The target is the hemerythrin-like domain-containing protein from Ramlibacter, and the binder is a 94-residue minibinder.

Target sequence: MAQQDACTLLDDDHNQVVRLFQQYKSAHQDNQKLLLARQICHELDVHTRIEEEIFYPAFRQAVGDEALVQESVHEHQEAKALIAKIEAASRPEDKVMLDLEDAILHHVNDEREKMFPQARKARNLDLFQLADQLQQRKAELMAAHPA
Starting binder sequence: MEEEEREERREEIAEKIEKAKKLQEEFEKLVKSLSPKEVIAYGRKYNPLALYIEIFEELLEREEEDGDEEDDEELLKLFEEALEIIAEIIEENQ

The two are predicted to dock like this:
């Protein structure tokens, strides 16, 4: 079995969130939408935390592209503002969910097209060791913070 | 519509909430022995359980009917499915 690198591990999170957005858009009942929205928000909370705590600092140190890290953090802040609106709502907020999906797809594309290729080229960045750190931290966050 | 049926349904919901809380306790003990990959995979299935408990506890605290009965019935089916999934995970990892 091939070992996952950090970029693949993070991109699996992206794929999971995209699948949840598709389920949200197919859902017909308000409570099912609320459940899916909360699952999406939780996935994104964990994902952004491990990127900000572990991946971005390592990328910054190894690659030095401060502007790209700042852009990614800005995209996270935009998503977090939308997440706060969704978590505060007692009813489904379809428009806010679509805005969140758009923001996340933009963020995912930026990482896939810009940050991850640079991380994979960096000679002083051990993406397999980093994947182990990300996976361990993700498990801790999920165990401590169920939905 | 019968008052006895409403009371039996409310008792059924209360029993599911208690079952869910017991499964939460067992899952939280189990998670300490799981690998990181297992915590992530099982955690994704487990995470909705707390929200189901919150929703149905709020429903039971209301003194009058306030929801769409069809939505409540569908959500109860999803809650039961979540309980079965978590119970199976616990059983398979004993």
């Amino acid at each position: 079995m091939a070992q996952q690198d950090a970029c693949t591990l993070l991109d699996d999170d992206h794929n999971q969130v995209v699948r949840l957005f598709q389920q949200y858009k197919s859902a017909h009942q308000d409570n099912q939408k609320l459940l899916l929205a909360r699952q999406i928000c939780h996935e994104l909370d964990v994902h952004t935390r491990i990127e900000e705590e572990i991946f971005y600092p390592a990328f910054r140190q190894a690659v030095g592209d401060e502007a790209l890290v700042q852009e990614s953090v800005h995209e996270h802040q935009e998503a977090k503002a939308l997440i706060a609106k969704i978590e505060a709502a007692s009813r489904p907020e379809d428009k806010v969910m679509l805005d969140l999906e758009d923001a996340i797809l933009h963020h995912v594309n930026d990482e896939r097209e810009k940050m991850f290729p640079q991380a994979r080229k960096a000679r002083n960045l051990d993406l397999f060791q980093l994947a182990d750190q990300l996976q361990q931290r993700k498990a801790e966050l999920m165990a401590a913070h169920p939905a | 519509m019968e008052e006895e049926e409403r009371e039996e349904r409310r008792e059924e919901i209360a029993e599911k909430i208690e079952k869910a809380k017991k499964l939460q306790e067992e899952f939280e003990k189990l998670v300490k022995s799981l690998s990181p990959k297992e915590v992530i995979a099982y955690g994704r299935k487990y995470n909705p359980l707390a929200l189901y408990i919150e929703i149905f506890e709020e429903l039971l605290e209301r003194e009058e009917e306030d929801g769409d009965e069809e939505d409540d019935e569908e959500l109860l089916k999803l809650f039961e499915e979540a309980l079965e999934i978590i119970a199976e995970i616990i059983e398979e990892n004993q």

Every structure and every verdict on binding here is computed; nothing has been measured.

The first mutant carries two edits in the binder's helix 2, Tyr46Ile and Pro48Asn. In the template, Tyr46 has no steady contact with the target, while Pro48 packs against the target's Gln39. Predicted affinity is essentially unchanged, so the template stays as it is. Asn48 still packs on Gln39 and adds a hydrogen bond to it, and Ile46 remains without a contact. Elsewhere, Val39 reaches the target's Ala143, Glu54 forms a salt bridge with Arg38 and Asp71 packs on Asn31, but Arg44 loses Gln16 and Glu74 loses Gln29. The gains and losses probably offset each other.

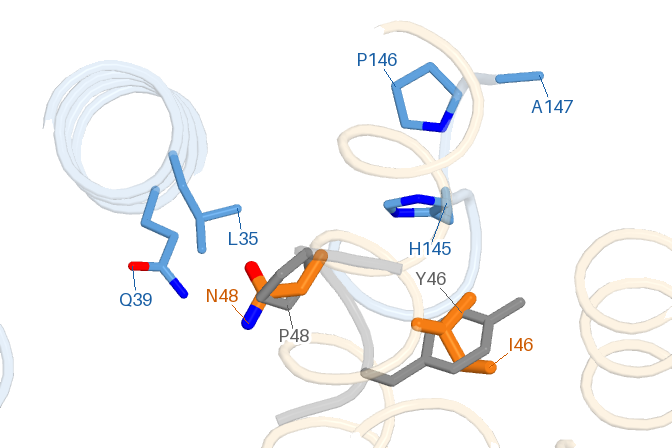
Tyr46Ile and Pro48Asn, with the old side chains in gray, the new ones in orange and target residues, including Gln39 and Pro146, in blue. These views use one predicted model apiece and draw its polar contacts as dashes; the text counts only contacts that most of the models share.

The next mutant combines Arg44Asp and Pro48Tyr in helix 2 with Leu78Thr in helix 3. Arg44 forms salt bridges with the target's Asp13 and Glu43 and packs on Gln16, Glu43 and Met142, though it also sits near the like-charged Lys138. Pro48 packs on Gln39, and Leu78 only grazes Gln32. The mutant ranks lower than the template and is dropped. Asp44 now lies close to Glu43, Tyr48 keeps Gln39, and Thr78 has no steady contact. The whole pose shifts, and Pro36, Asn47 and Glu74 lose their contacts with Gln135, His42 and Gln29. Placing a negative charge beside the target's acids is a likely contributor, although the three edits can't be separated.

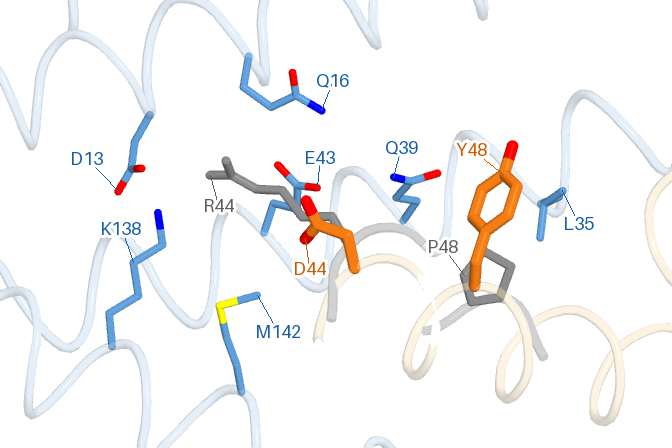
Arg44Asp and Pro48Tyr, drawn with target residues Asp13, Gln39, Glu43 and Lys138 among others.

Val39Tyr is a single edit in helix 2, where Val39 packs on the target's Ala139. Computed binding goes down sharply, and the template is kept. The model finds no dependable placement for this mutant, so there are no new contacts to interpret. The simplest inference is one of size: tyrosine is much bulkier than valine and may not fit against this part of the target.

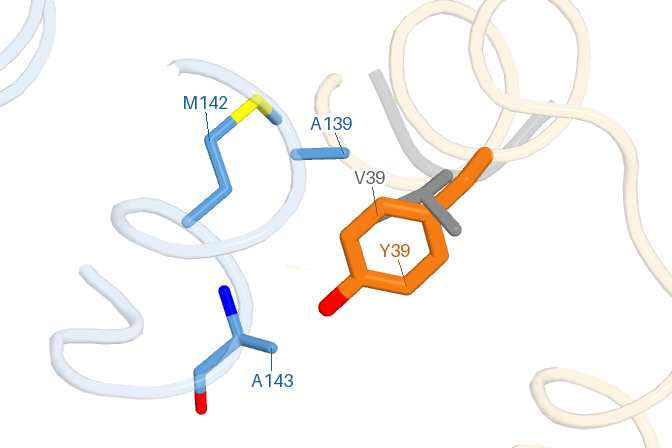
Val39Tyr beside target residues Ala139, Met142 and Ala143.

Another mutant trims the same stretch of helix 2 with Val39Ala and Ile40Val, and adds Glu74Lys in helix 3. Val39 packs on Ala139, Ile40 covers Gln135, Lys138, Ala139 and Met142, and Glu74 packs on Gln29. Predicted affinity is lower, and none of these edits is carried forward. Ala39 keeps Ala139, but Val40 holds only Lys138 and Ala139, and Lys74 touches nothing steadily. The pose shifts, and Lys37 loses Gln135. Smaller side chains probably bury less nonpolar surface here, though the share owed to Glu74Lys is unknown.

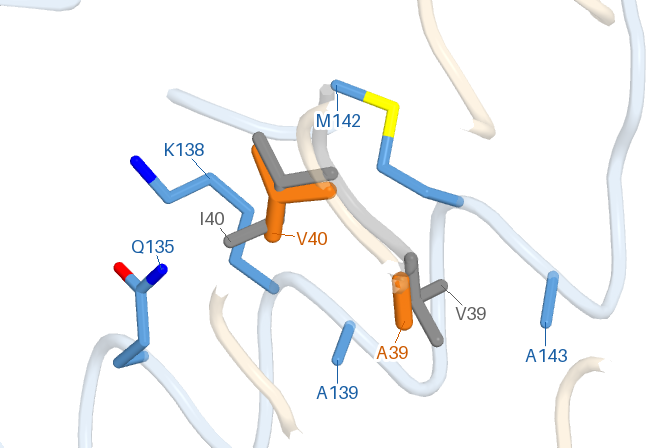
Val39Ala and Ile40Val, with target residues Gln135, Lys138, Ala139, Met142 and Ala143.

Leu75Phe changes one residue in helix 3, where Leu75 packs on the target's Asn31. The mutant ranks far higher, and it becomes the new template. Phe75 packs on Gln29, Asn31 and Gln32, and Ile55 in helix 2 now reaches Asn31 as well, while Glu74 gives up Gln29. The larger, flat aromatic ring likely covers more of this target surface than leucine can.

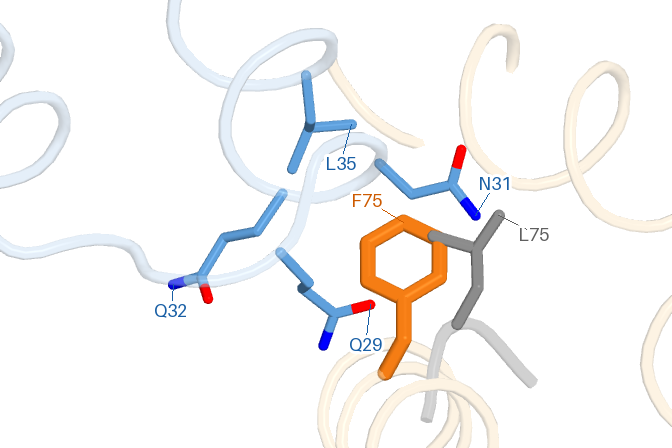
Leu75Phe with target residues Gln29, Asn31, Gln32 and Leu35.

With Phe75 in place, a triple mutant takes Lys29Glu in helix 1 and Asn47Thr and Leu51Asn in helix 2. Lys29 has no steady contact. Asn47 hydrogen-bonds to the target's His42 and packs on Pro146 and Ala147, while Leu51 packs on Leu35 and Arg38. Binding is computed to be far less favorable, and the template stands. Asn51 still lies against Leu35 and Arg38, but Thr47 has only a glancing contact with Gln39. Ile55 gains Leu35, while Arg44, Pro48 and Phe75 lose Glu43, Leu35 and Gln29 respectively. A polar asparagine is probably a poor partner for the target's Leu35, but the edits came together and the blame can't be assigned.

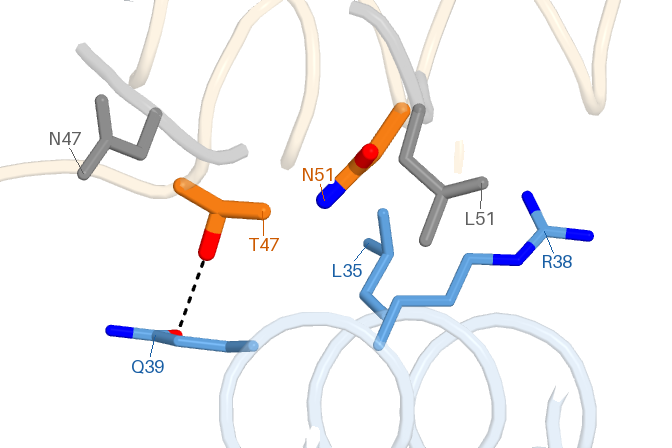
Asn47Thr and Leu51Asn, with the old binder laid onto the new pose and target residues Leu35, Arg38 and Gln39 shown.

The next mutant has Arg44Ser and Tyr46Trp in helix 2 and Phe75Leu in helix 3, the last restoring the original residue. Arg44 bridges to Asp13 and Glu43 and packs on Gln16. Tyr46, in this template, packs on Pro146, and Phe75 lies on Gln29, Asn31 and Gln32. Computed binding goes down by a large margin, so the edits are discarded, and no reliable pose emerges. Phe75Leu alone would simply recreate the starting design, which does have a pose, so the loss of placement must involve Arg44Ser, Tyr46Trp or both. Losing the positive charge that faces the target's acids is a plausible part of it.

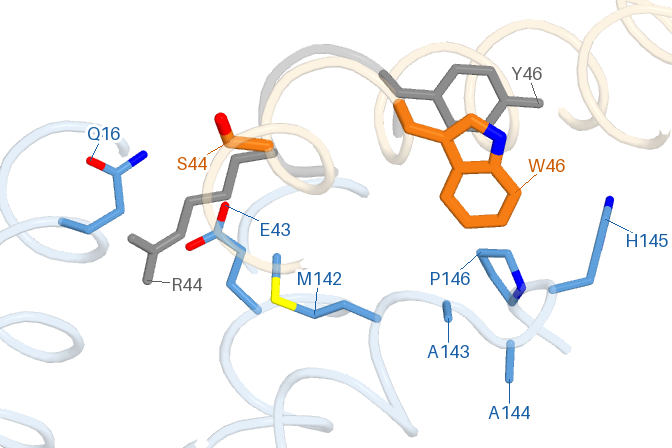
Arg44Ser and Tyr46Trp near target residues Gln16, Glu43, Met142 and Pro146, among others.

Gly67Tyr sits in the loop between helices 2 and 3, where Gly67 makes no steady contact with the target. Predicted affinity barely moves, and the template is retained. Tyr67 touches nothing on the target either. Small rearrangements appear elsewhere: Leu51 gains Gln39 and Ile55 gains Leu34 and Leu35, while Arg44, Pro48 and Phe75 lose Glu43, Leu35 and Gln29. A side chain this far from the target likely has little direct influence.

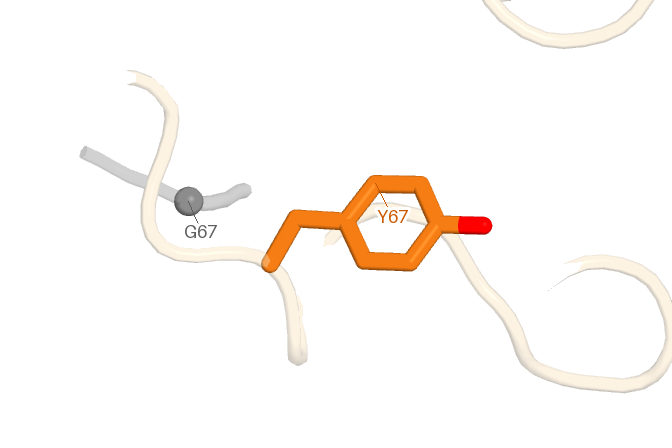
Gly67Tyr in the binder's loop, with no target residue close enough to be drawn.

Leu51Met and Tyr52Pro in helix 2 are then combined with Asp72Asn in helix 3. Leu51 packs on the target's Leu35 and Arg38, Tyr52 also packs on Leu35, and Asp72 has a marginal contact with Gln29. The mutant ranks far lower, leaving the template unchanged, and its placement on the target can't be trusted. Proline inside a helix tends to disrupt it, which makes Tyr52Pro the natural suspect, though no variant tests it alone.

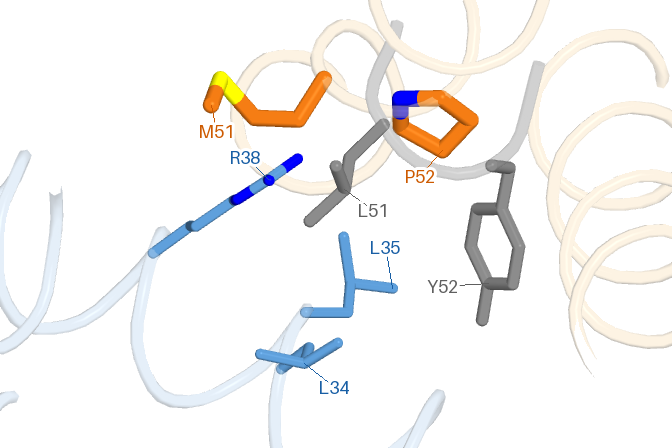
Leu51Met and Tyr52Pro with target residues Leu34, Leu35 and Arg38.

Lys16Gly in helix 1 comes with Tyr46His in helix 2. Lys16 has no steady target contact, and Tyr46 packs on Pro146. Predicted affinity is much lower, and both edits are set aside. Again the model offers no confident arrangement. Glycine makes helices more flexible, so Lys16Gly may weaken the binder's own fold, but this pair doesn't show which edit matters.

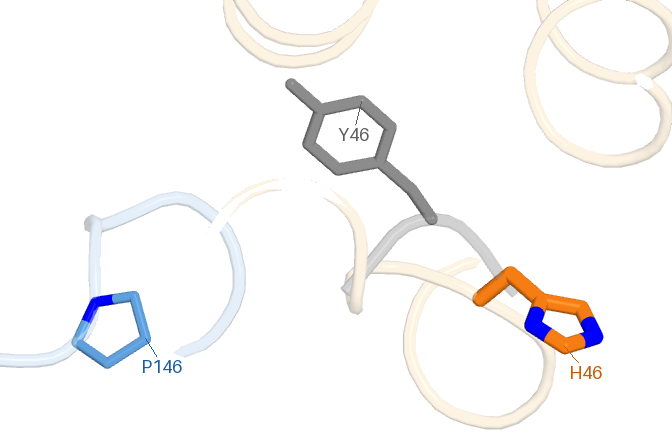
Tyr46His beside the target's Pro146.

Tyr46His returns, this time with Ile55Leu, also in helix 2. Tyr46 packs on Pro146 and Ile55 on Asn31. Binding is computed to be far less favorable, the template holds, and no usable pose results. The contacts don't explain this: isoleucine and leucine are nearly equal in size and greasiness, and the two edits aren't separated.

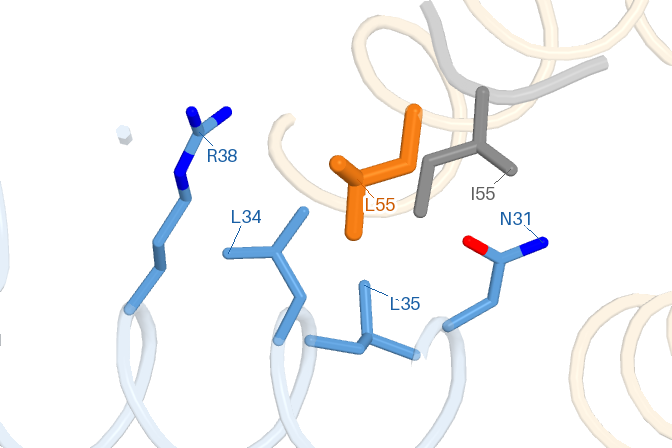
Ile55Leu with target residues Asn31, Leu34, Leu35 and Arg38.

Asn47Thr is next paired with Tyr52Ser, both in helix 2. Asn47 hydrogen-bonds to His42 and packs on Pro146 and Ala147, and Tyr52 packs on Leu35. Predicted affinity is higher, and both edits enter the template. Thr47 packs on His42 and its side chain hydrogen-bonds to the backbone of Pro146, while Ser52 hardly reaches Leu35. Arg44 gains a salt bridge with Asp12, and Leu51 gains Gln39 and Ala147. In exchange, Arg44 stops packing on Glu43, Pro48 loses Leu35 and Ile55 loses Asn31. Threonine offers both a methyl and a hydroxyl group, which may suit this mixed surface, but the gain belongs to the pair.

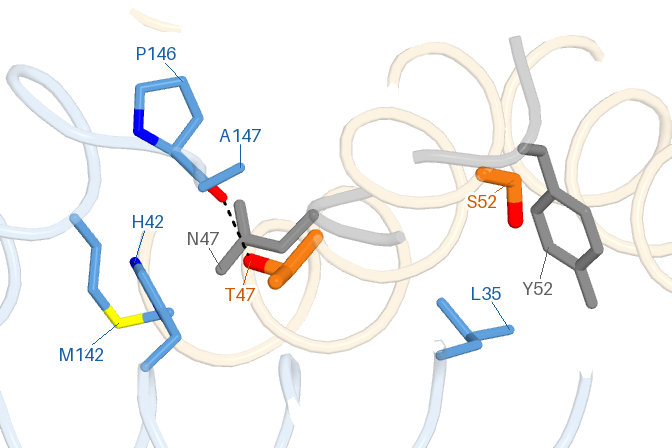
Asn47Thr and Tyr52Ser with target residues Leu35, His42, Met142, Pro146 and Ala147.

A further triple mutant brings together Tyr46His, Gly67Tyr and Asp71Asn, the last in helix 3. Tyr46 packs on Pro146, and Gly67 touches nothing. Asp71 packs on Gln29 and Asn31, and its side chain hydrogen-bonds to the backbone of Asp30 and Asn31. The mutant ranks higher and replaces the template. His46 keeps Pro146, Tyr67 still has no contact, and Asn71 retains only a faint touch on Gln29. Ile55 and Asp72 now pack on Asn31, and the backbone of Glu73 hydrogen-bonds to Gln29, while Leu78 loses Gln32. Removing a negative charge near the target's Asp30 may help, although the three edits arrive together.

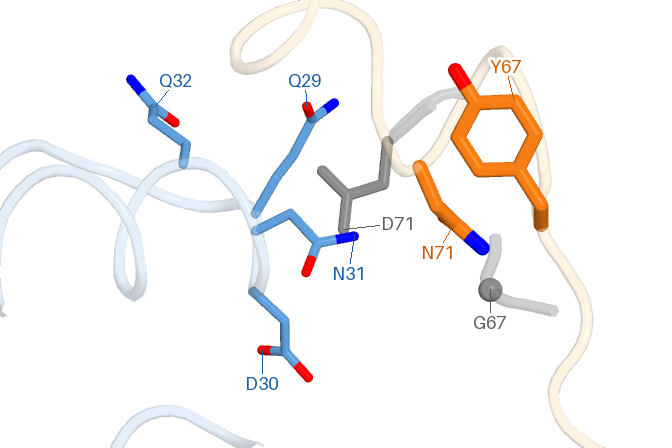
Asp71Asn and Gly67Tyr with target residues Gln29, Asp30, Asn31 and Gln32.

Leu59Val is a lone edit toward the end of helix 2, where Leu59 just brushes the target's Asn31. Computed binding stays about level, and the template is not replaced. Val59 brushes Asn31 in the same way. With so slight a contact, a small loss of bulk probably matters little.

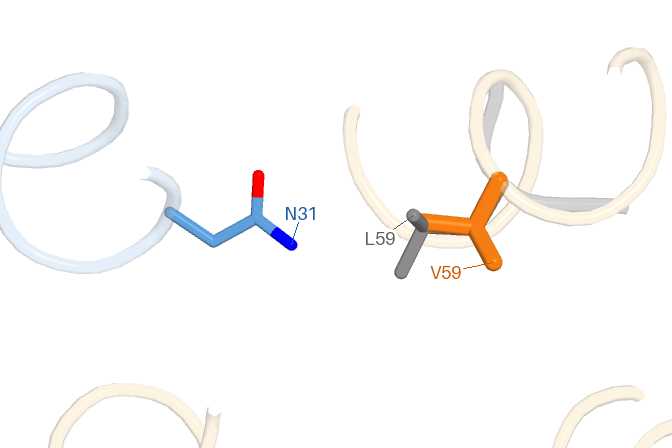
Leu59Val beside the target's Asn31.

Pro48Leu and Ala50Trp in helix 2 are joined by Asn71Asp in helix 3, which restores the earlier aspartate. Pro48 packs on Gln39, Ala50 lightly meets Pro146 and Ala147, and Asn71 is barely in reach of Gln29. Predicted affinity is far lower, and the template remains. Yet the contacts look rich: Leu48 packs on Leu35 and Gln39, Trp50 on His145 and Pro146, and Asp71 on Gln29, Asp30 and Asn31, with hydrogen bonds to Asn31 and to the backbone of Asp30 and Asn31. Gln24, Val39 and Arg44 also gain His145, Ala143 and Met142. Against that, Pro36 loses Gln135, His46 loses Pro146 and Thr47 loses its hydrogen bond to Pro146. Bulky Trp50 may crowd out its neighbors, but the contacts alone don't settle the matter.

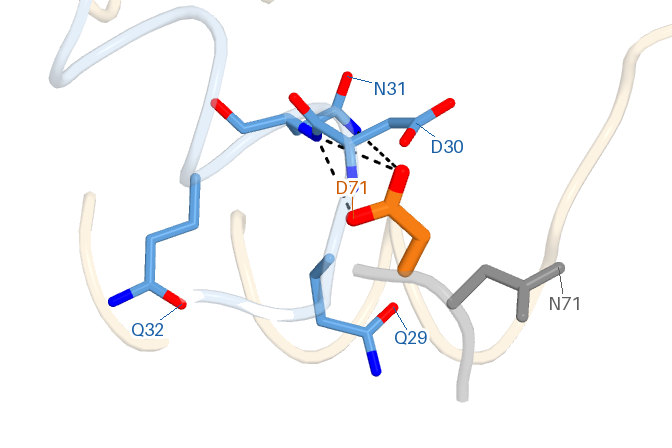
Asn71Asp with target residues Gln29, Asp30, Asn31 and Gln32.

Thr47Asn and Asn71Asp together undo two earlier edits. Thr47 packs on His42 and hydrogen-bonds to the backbone of Pro146, and Asn71 has its faint contact with Gln29. The mutant ranks far lower, and the template is kept. Asn47 hydrogen-bonds to His42 and to the backbone of Pro146. Asp71 packs on Gln29 and Asn31 and hydrogen-bonds to Asn31 and to the backbone of Asp30 and Asn31. Leu78 gains Gln32, but Ile55 and Asp72 lose Asn31, and Glu73 loses its backbone hydrogen bond to Gln29. More hydrogen bonds do not bring a better prediction here; the returned negative charge near Asp30 may be one cost.

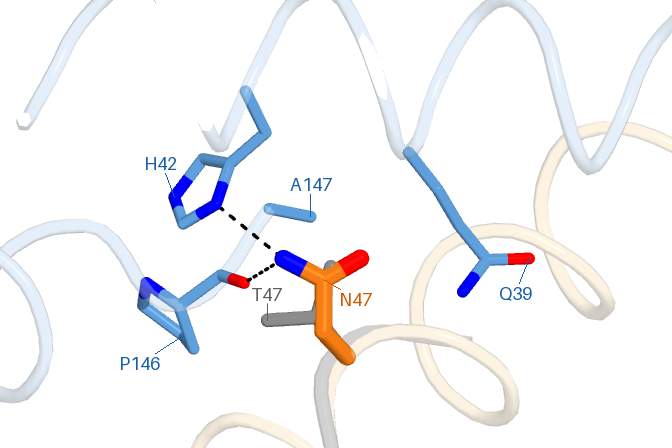
Thr47Asn with target residues Gln39, His42, Pro146 and Ala147.

The best design overall is therefore the template from the Tyr46His, Gly67Tyr and Asp71Asn mutant, which also carries Leu75Phe, Asn47Thr and Tyr52Ser. Its predicted affinity is far higher than that of the starting design.

Final binder sequence: MEEEEREERREEIAEKIEKAKKLQEEFEKLVKSLSPKEVIAYGRKHTPLALSIEIFEELLEREEEDYDEENDEEFLKLFEEALEIIAEIIEENQ

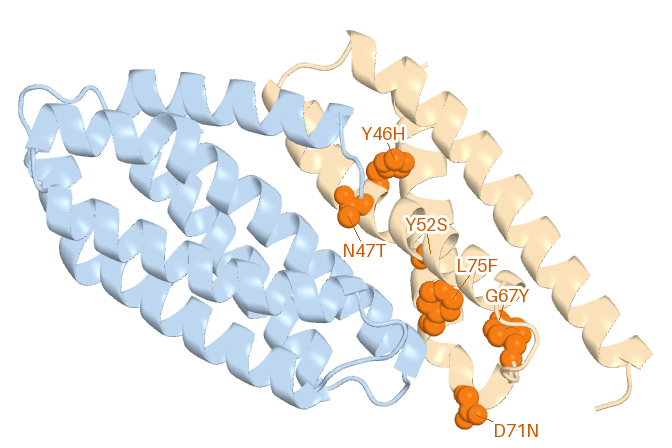
The whole final complex, with the target in pale blue, the binder in pale orange and the side chains that differ from the start as orange spheres.

What the predictions favor is a mostly nonpolar face on helix 2, extended by helix 3. Val39 and Ile40 sit on the target's Ala139 and its surroundings, where a medium-sized nonpolar side chain looks best: tyrosine at 39 fares far worse on its own, and trimming both residues, alongside a helix 3 edit, also ranks lower. Leu51 and Ile55 cover Leu35 and its neighbors, and every mutant that alters either one falls far behind, though always with other edits present.

The clearest single lesson is position 75, where an aromatic phenylalanine on Asn31 and its neighbors far outranks leucine. Position 44 calls for a positive charge facing Asp12, Asp13 and Glu43; aspartate and serine there both appear in mutants that rank lower, again in company. At position 47, threonine against His42 and Pro146 is favored over asparagine in the current setting, but an earlier mutant with Thr47 and other edits does poorly. At position 71, asparagine appears in the better design and aspartate in two much weaker mutants, so adding negative charge near Asp30 looks unwise, if unproven.

Position 48, beside Gln39, seems tolerant of a small polar residue, and positions 59 and 67 matter little when changed alone. The predictions advise against proline or glycine within the helices, bulk beside Ala139, and judging a design by its number of contacts alone.